The target is a ParA family protein from Leptospira. Its binding site is a largely helical surface with exposed nonpolar side chains, flanked by loops rich in glutamate.

Target sequence: MYIVAIASSKGGVGKTTHSTNLAVQLARRGKRVLAADLDLNNNLTDFFLRSLGKGVLEERNILSVLLGEREIGECIHKSKFAGLDVLPSTVSFGAGVKNLEVDYLLSVLGGEFRKLDYDYLILDTPGHLSVESEFAVLVADLVLSPVCPRRWSFQGMKDLEEVTQGIGEKLVVVPSLVGRGKQESERILNLKKKYRVSDASIGKLGSIERATEEGRELKPGSKGDLWFEALANEVIELERESRPDKKIQRVLV

Starting binder, a 67-residue miniprotein: GLEEQFAAARTVEGKQDVFLEVFSLLVRARRAGDTRAAAYYQYLFDAFYAELRILRRRERASGRRRR

Here is the predicted structure of the unmutated complex.
């Protein structure tokens, strides 16, 4: 199972948009996907499980697993997307986890995750340093960080390194809310001087924001759909390159 | 028993597997309303977690991480 954490140091850079659309695109490619919501705002949960009864969500969520009230299998729900399941959050998640250590999450959730039989686990995280963001970065194989190039600064760099705990070897920056012009290209080039940067870039479109808010997929073949398709293909290639058997086979050829 | 299995496990991953067995038993005992079994599994859970916490922190301090 390949674990991808979506982590950011700022809100409003499209973290949940990346989490939800990446999960959908991987599932469309025949992958078995679990999307887990580690964010207090519950935006990934609202996107995928909008029609699920509040009583069910309140009893069968990631906090119920962490508190030892439910087994993880009872808290995983099918989405409307074939091959895509969801481990939801709850509105009480922040209050429920405030006294928990990252080592507790590693022992309980990290252990439970290793027992799951999915191709991909997508972790949606808070847009700030927290126990949840620290856990996600530690357990992930790949950390994707959406960054708006126009808003990138030295302080933004320090904030990102704090959230990602300085673990640069699995960090890939995804240029997001990308505009047009040579200044934008220069800013992306400057990001590449310090970070691994995805080939895919996600532009700024009102249609992407509306689809995320309404809990619906992007229109097939639209610009946003093609951008997230490109990102998903890049993630699949990164996963293939991480496999020992794949590397051995390429060397022998 | 479970304490012997945990002590006998040679790796952090092996100890983690015994810990998760105890956690599953704790969850089931709570669901069944078996307060005596839940108290026993809570004791094992706390003890095993305390050891795993030390081992995980030691691994991170050495620059190695579990995946």
């Amino acid at each position: 199972m390949y674990i991808v954490a979506i982590a950011s140091s700022k809100g409003g850079v499209g973290k949940t948009t990346h989490s939800t659309n990446l999960a959908v695109q991987l599932a469309r490619r025949g992958k078995r996907v679990l999307a887990a919501d580690l964010d207090l705002n519950n935006n990934l949960t609202d996107f995928f499980l909008r029609s699920l009864g509040k009583g069910v969500l309140e009893e069968r969520n990631i906090l119920s697993v962490l508190l030892g009230e439910r087994e993880i299998g009872e808290c995983i729900h099918k989405s409307k997307f074939a091959g895509l399941d969801v481990l939801p959050s709850t509105v009480s998640f922040g209050a429920g986890v405030k006294n928990l250590e990252v080592d507790y999450l590693l022992s309980v959730l990290g252990g439970e995750f290793r027992k799951l039989d999915y191709d991909y686990l997508i972790l949606d995280t808070p847009g700030h340093l927290s126990v949840e963001s620290e856990f996600a970065v530690l357990v992930a194989d790949l950390v994707l960080s959406p960054v708006c190039p126009r808003r990138w600064s030295f302080q933004g760099m320090k904030d990102l390194e704090e959230v990602t705990q300085g673990i640069g070897e699995k960090l890939v920056v995804v240029p997001s809310l990308v505009g047009r012009g040579k200044q934008e290209s220069e800013r992306i080039l400057n990001l590449k001087k310090k970070y691994r940067v995805s080939d895919a870039s996600i532009g700024k479109l009102g249609s992407i924001e509306r689809a995320t808010e309404e809990g619906r997929e992007l229109k097939p073949g639209s610009k946003g759909d093609l951008w997230f398709e490109a990102l998903a293909n890049e993630v699949i290639e990164l996963e293939r390159e991480s496999r020992p058997d794949k590397k051995i086979q390429r060397v022998l050829v | 028993g479970l304490e012997e299995q945990f002590a006998a496990a040679r790796t952090v991953e092996g100890k983690q597997d015994v810990f998760l067995e105890v956690f599953s038993l704790l969850v089931r005992a709570r669901r069944a309303g078996d307060t005596r079994a839940a108290a026993y599994y809570q004791y094992l859970f706390d003890a095993f977690y305390a050891e795993l916490r030390i081992l995980r922190r030691r691994e991170r301090a050495s620059g190695r991480r579990r995946r």

All structures and binding outcomes here are computed estimates, and none has been measured.

At the start, binder helix 2 runs past target S107, V108 and G111 to the G68–E71 loop, while helix 3 faces target E101, D103 and Y104. Substitutions always refer to the binder, and each round builds on the best design so far.

When Q16M, L52R and R60P are introduced into the starting design, predicted binding declines. Q16 originally hydrogen-bonds to the backbone of target S107, L52 grazes that serine, and R60 pairs with target D103. The variant has no reliable placement, perhaps because it gives up both polar contacts and puts proline in helix 3.

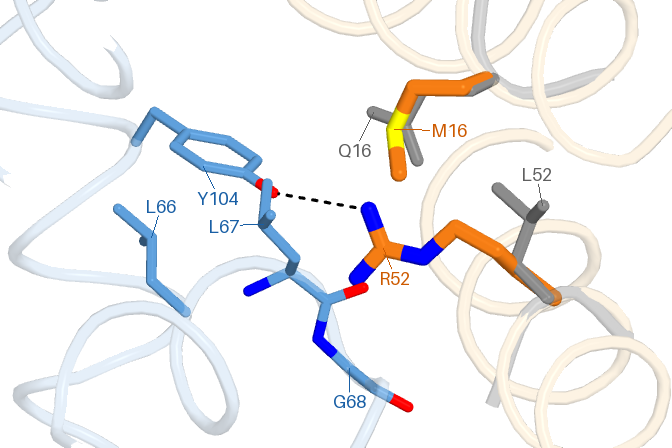
Q16M and L52R near target L67, G68 and Y104, with the old binder overlaid on the new pose, old side chains gray, new ones orange and target residues blue. Throughout, dashed lines are the polar contacts of just the one model drawn; only those that persist from model to model count as bonds in the text.

Binding is next modelled for F23L, R56Y and R65E, and the result is a loss. In the starting design, F23 rests on target G68 and V108, R56 hydrogen-bonds to target S107, and R65 in the tail brushes target L138. No dependable pose emerges to show which change matters.

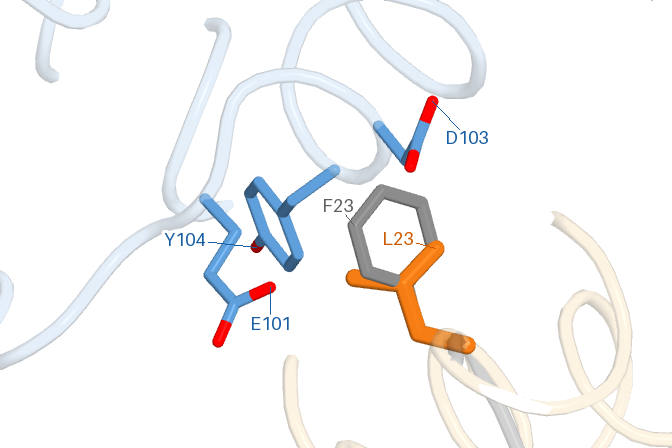
F23L near target E101, D103 and Y104, with the old binder overlaid on the new pose.

Against the starting design, F23Y, R30T and L52N are predicted to make a poorer binder. Its placement is uncertain, but threonine is probably too short to replace the hydrogen bonds from R30 to the backbone of target L67 and G68. The other two substitutions add polarity near target V108 and S107.

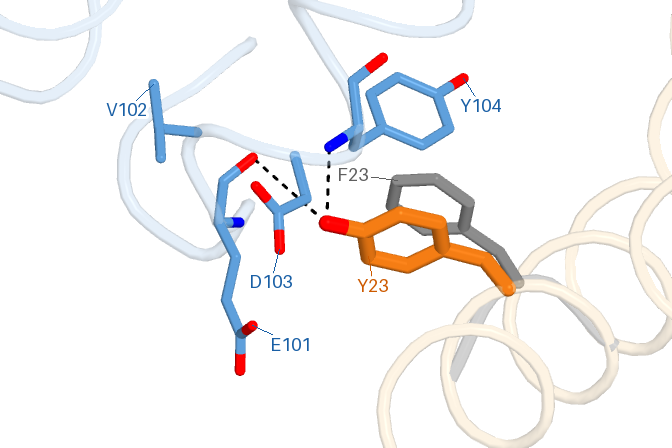
F23Y near target E101–Y104, with the old binder overlaid on the new pose.

When F19E, L52E and R60L go in, expected binding falls. F19 normally covers target S107 and V108, where burying a carboxylate would likely be costly, and leucine cannot keep the salt bridge from R60 to target D103. The variant finds no convincing pose.

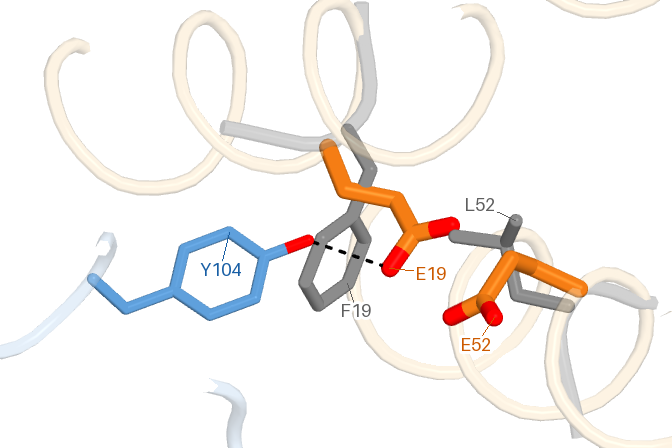
F19E and L52E near target Y104, with the old binder overlaid on the new pose.

For V27A, R36A and E51K, computed binding shows a loss relative to the start. Of the original residues, only V27 has steady contacts, against target G68 and R70. Alanine may cover that loop too thinly, though the new pose is too uncertain to confirm it.

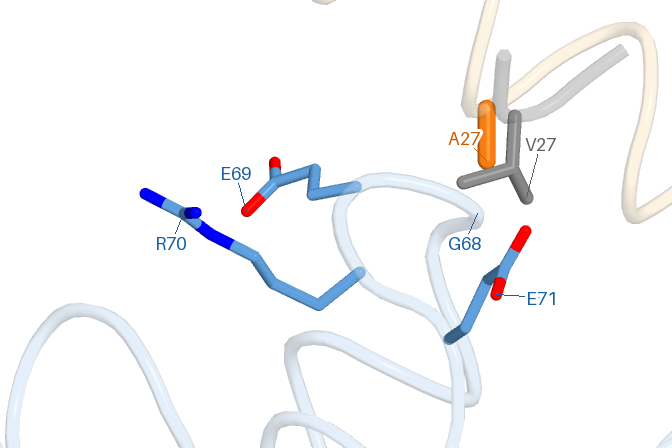
V27A beside target G68–E71.

Against the starting design, V27I and R65F are predicted to make a better binder. The larger I27 keeps target G68 and R70 and also reaches E71, while F65 settles onto target L138, which arginine only skims. Fuller nonpolar contact may explain the gain, though neither substitution is tested alone. Binder E13 also gains contact with target R114. Both substitutions are carried forward.

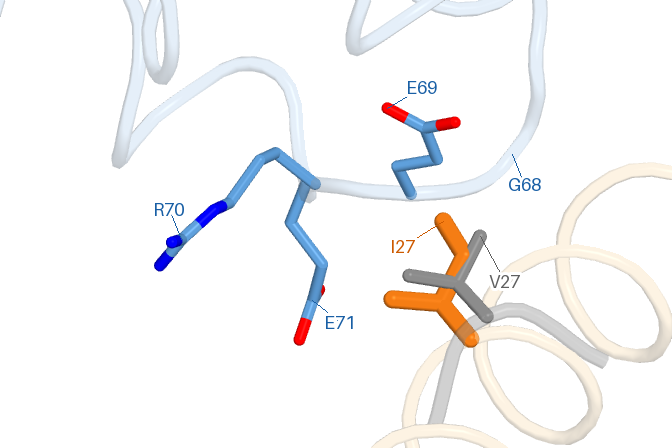
V27I beside target G68–E71.

When Q16N, R56L and R67Q enter this new best design, predicted binding declines. Beforehand, Q16 hydrogen-bonds to target L106, S107 and R114, and R56 to target S107. The binder now adopts a different pose, with N16 and L56 both against target Y104, which suggests that the former bonds help position it. Position 67 has no steady contact either way.

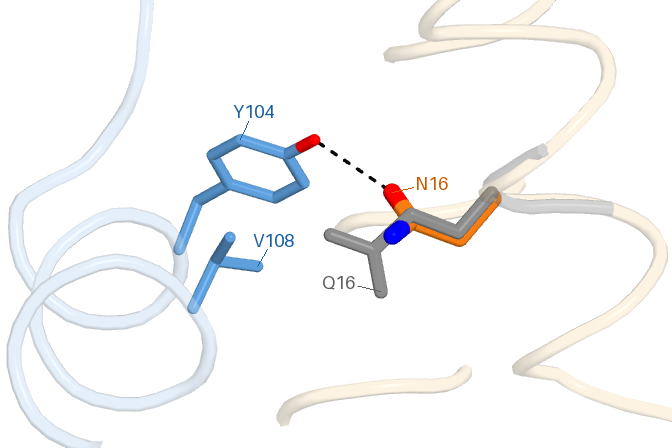
Q16N near target Y104 and V108, with the old binder overlaid on the new pose.

The round with Q16S, R56Q and F65R gives a large loss in modelled binding. Shorter side chains at 16 and 56 may fail to reach target L106 and S107, and the tail gives up its ring against target L138. No trustworthy pose remains.

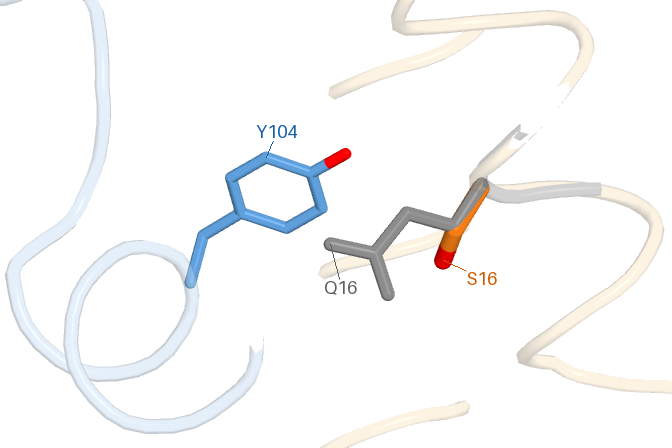
Q16S near target Y104, with the old binder overlaid on the new pose.

Against the best design so far, F19L and R60K are predicted to leave a much poorer binder. Both look conservative, yet the placement becomes unreliable. Leucine may cover target S107 and V108 less fully than a ring, and lysine may pair with target D103 less well than arginine's broad guanidinium group.

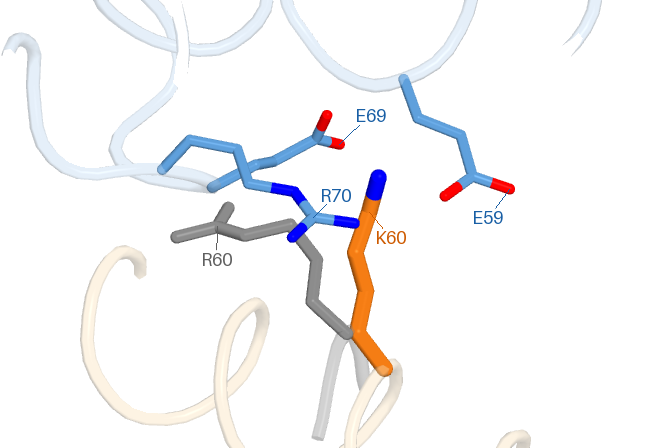
R60K near target E59, E69 and R70, with the old binder overlaid on the new pose.

When Y49R, R53P and R67P are introduced, expected binding drops sharply. Y49 lies across target D103, Y104 and S107 and hydrogen-bonds to target E101, which also pairs with binder R53. Losing this cluster and placing proline within helix 3 could each explain the lack of a clear pose.

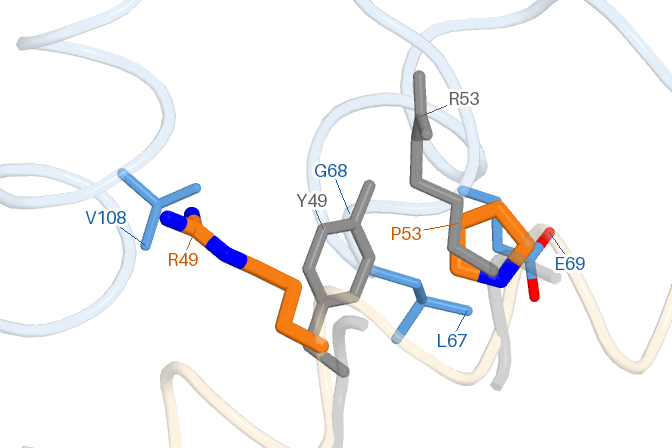
Y49R and R53P near target L67–E69 and V108, with the old binder overlaid on the new pose.

Binding is computed for Q16W, Y49H and R67M, and the result is a large loss. Tryptophan may be too bulky where Q16 meets the target backbone, and histidine probably cannot span target E101 and Y104 as tyrosine does. The variant's own contacts are unresolved.

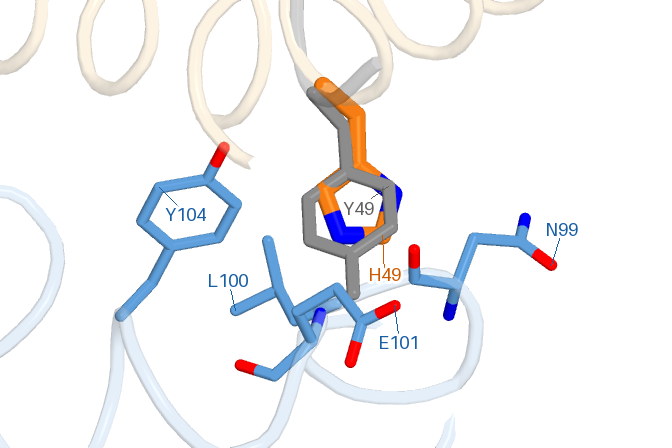
Y49H near target N99–E101 and Y104, with the old binder overlaid on the new pose.

Compared with the best design so far, E3R and R56F are predicted to give a far weaker binder. Phenylalanine cannot make the hydrogen bond from R56 to target S107, while E3, on helix 1, has no steady target contact. With no credible new pose, the contacts do not explain the size of the loss.

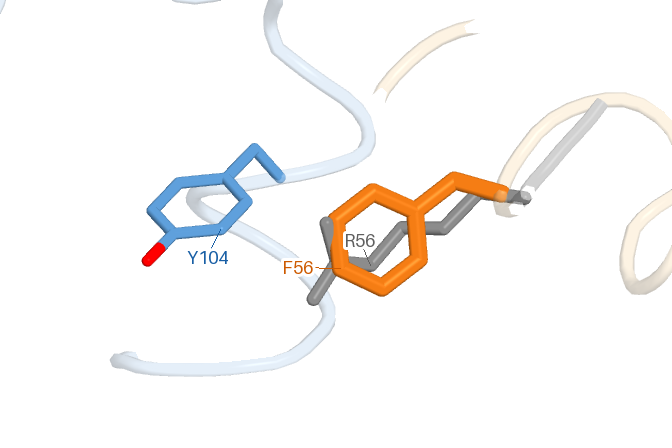
R56F near target Y104, with the old binder overlaid on the new pose.

When R28F, R31G and R53H are made together, modelled binding falls steeply. These arginines form salt bridges with target E71, E74 and E101, respectively. The variant has no assured placement, plausibly because charge pairing is lost at both ends of the site.

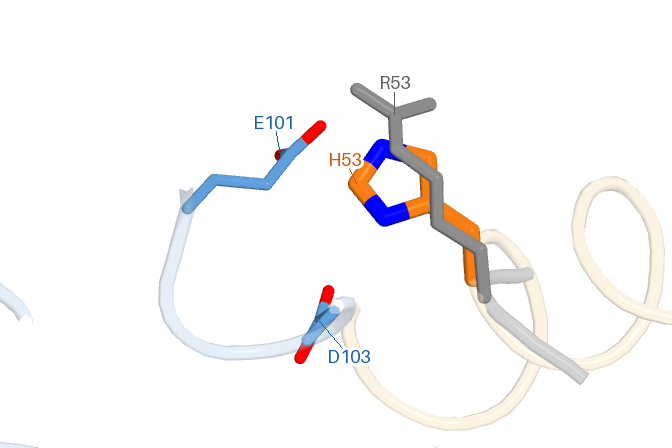
R53H beside target E101 and D103.

For I27V and R56Y, the predicted result is a large loss of binding. Valine presumably gives up isoleucine's reach to target E71, and tyrosine may fit poorly where R56 meets target L106 and S107. The pose is uncertain, and the two effects cannot be separated.

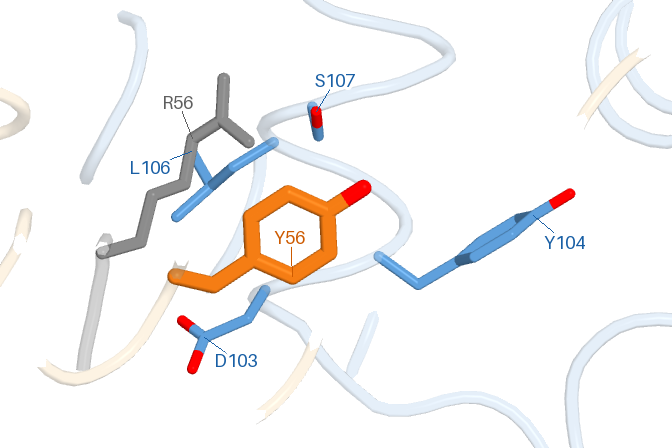
R56Y beside target D103, Y104, L106 and S107.

Against the best design so far, Q16N, F23N and R67Q are predicted to make a far better binder. N16 keeps the hydrogen bond to the backbone of target S107. N23 only skims target G68 and E112, whereas F23 rests on target G68 and V108, and Q67 now brushes target R114 and L138. Binder R31 gains a backbone hydrogen bond to target E69, while binder R30 loses one to target L67.

These modest contacts do not explain so large a gain. The same parent fares worse when Q16N and R67Q come with R56L, so the difference lies in adding F23N, keeping R56, or both. All three substitutions are carried forward.

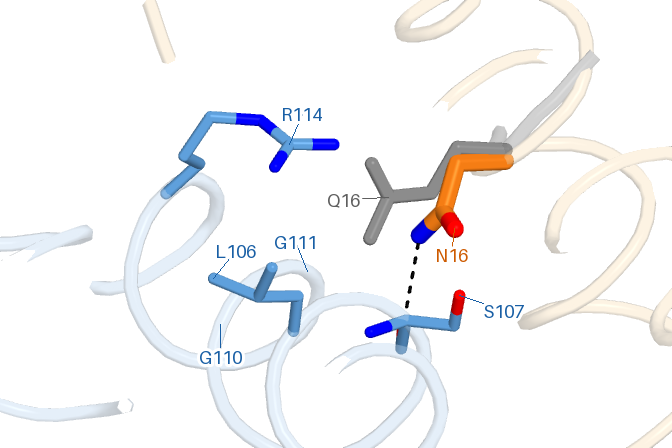
Q16N beside target L106, S107, G111 and R114.

When R56F and Q67R are introduced into that design, predicted binding holds about steady. F56 lies against target L106 and S107 without arginine's hydrogen bond. R67 forms a salt bridge with target D141 and hydrogen-bonds to the backbone of target M1 and V139. Elsewhere, binder D17 pairs with target R114, and binder R28 loses target E71. The new contacts may offset the lost ones, and neither substitution is kept.

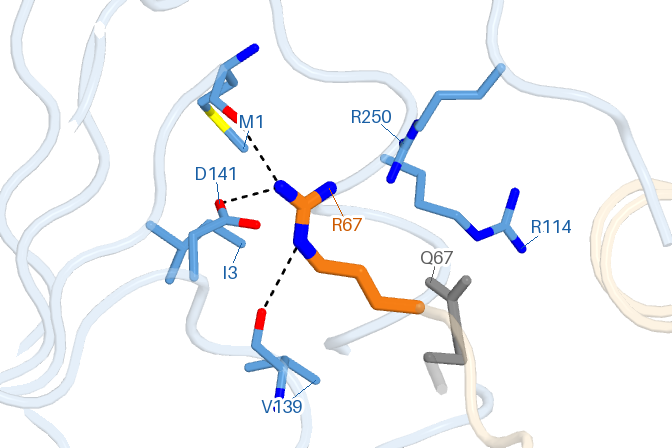
Q67R beside target M1, I3, V139 and D141.

Binding is modelled for F19N and Y49N, and the result is a large loss relative to the best design so far. Small amides replace the rings that cover target D103, Y104, S107 and V108. No reliable pose survives, probably because the central packing is gone.

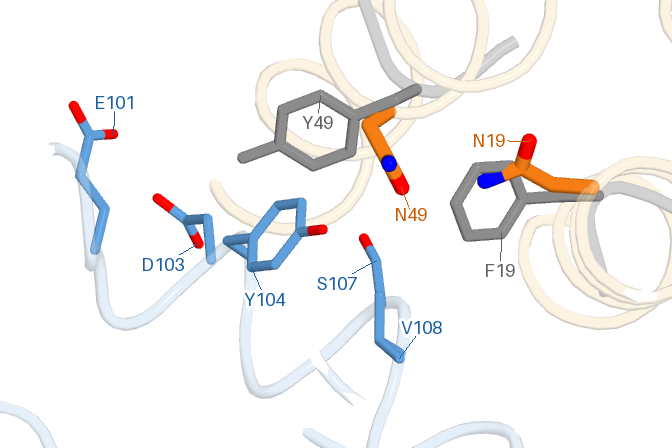
Y49N and F19N beside target E101, D103, Y104, S107 and V108.

The best design overall carries Q16N, F23N, V27I, R65F and R67Q, and is predicted to bind far better than the start, with a confidently modelled interface.

Final sequence: GLEEQFAAARTVEGKNDVFLEVNSLLIRARRAGDTRAAAYYQYLFDAFYAELRILRRRERASGRFRQ

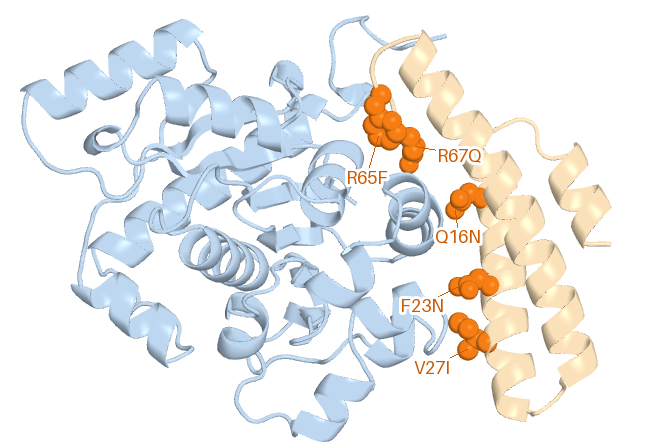
The final complex, with the target pale blue, the binder pale orange and side chains that differ from the start as orange spheres.

For this target, the predictions favor an aromatic center flanked by arginines. Binder F19, F45 and Y49 cover target Y104, S107 and V108. On one side, binder R53, R57 and R60 meet target E101 and D103, and on the other, binder R28 and R31 meet target E71 and E74. The favored combination also has an amide at 16 for the target's S107 backbone, a small polar residue at 23, isoleucine at 27 against the target's G68–E71 loop, and phenylalanine at 65 on target L138. Arginine is the safest choice at 56, although phenylalanine is tolerated in one background.

The predictions disfavor variants that replace F19 or Y49, remove the salt-bridging arginines, shrink position 27 or put proline in helix 3. Because every round changes several residues, these preferences are better supported as combinations than as single substitutions.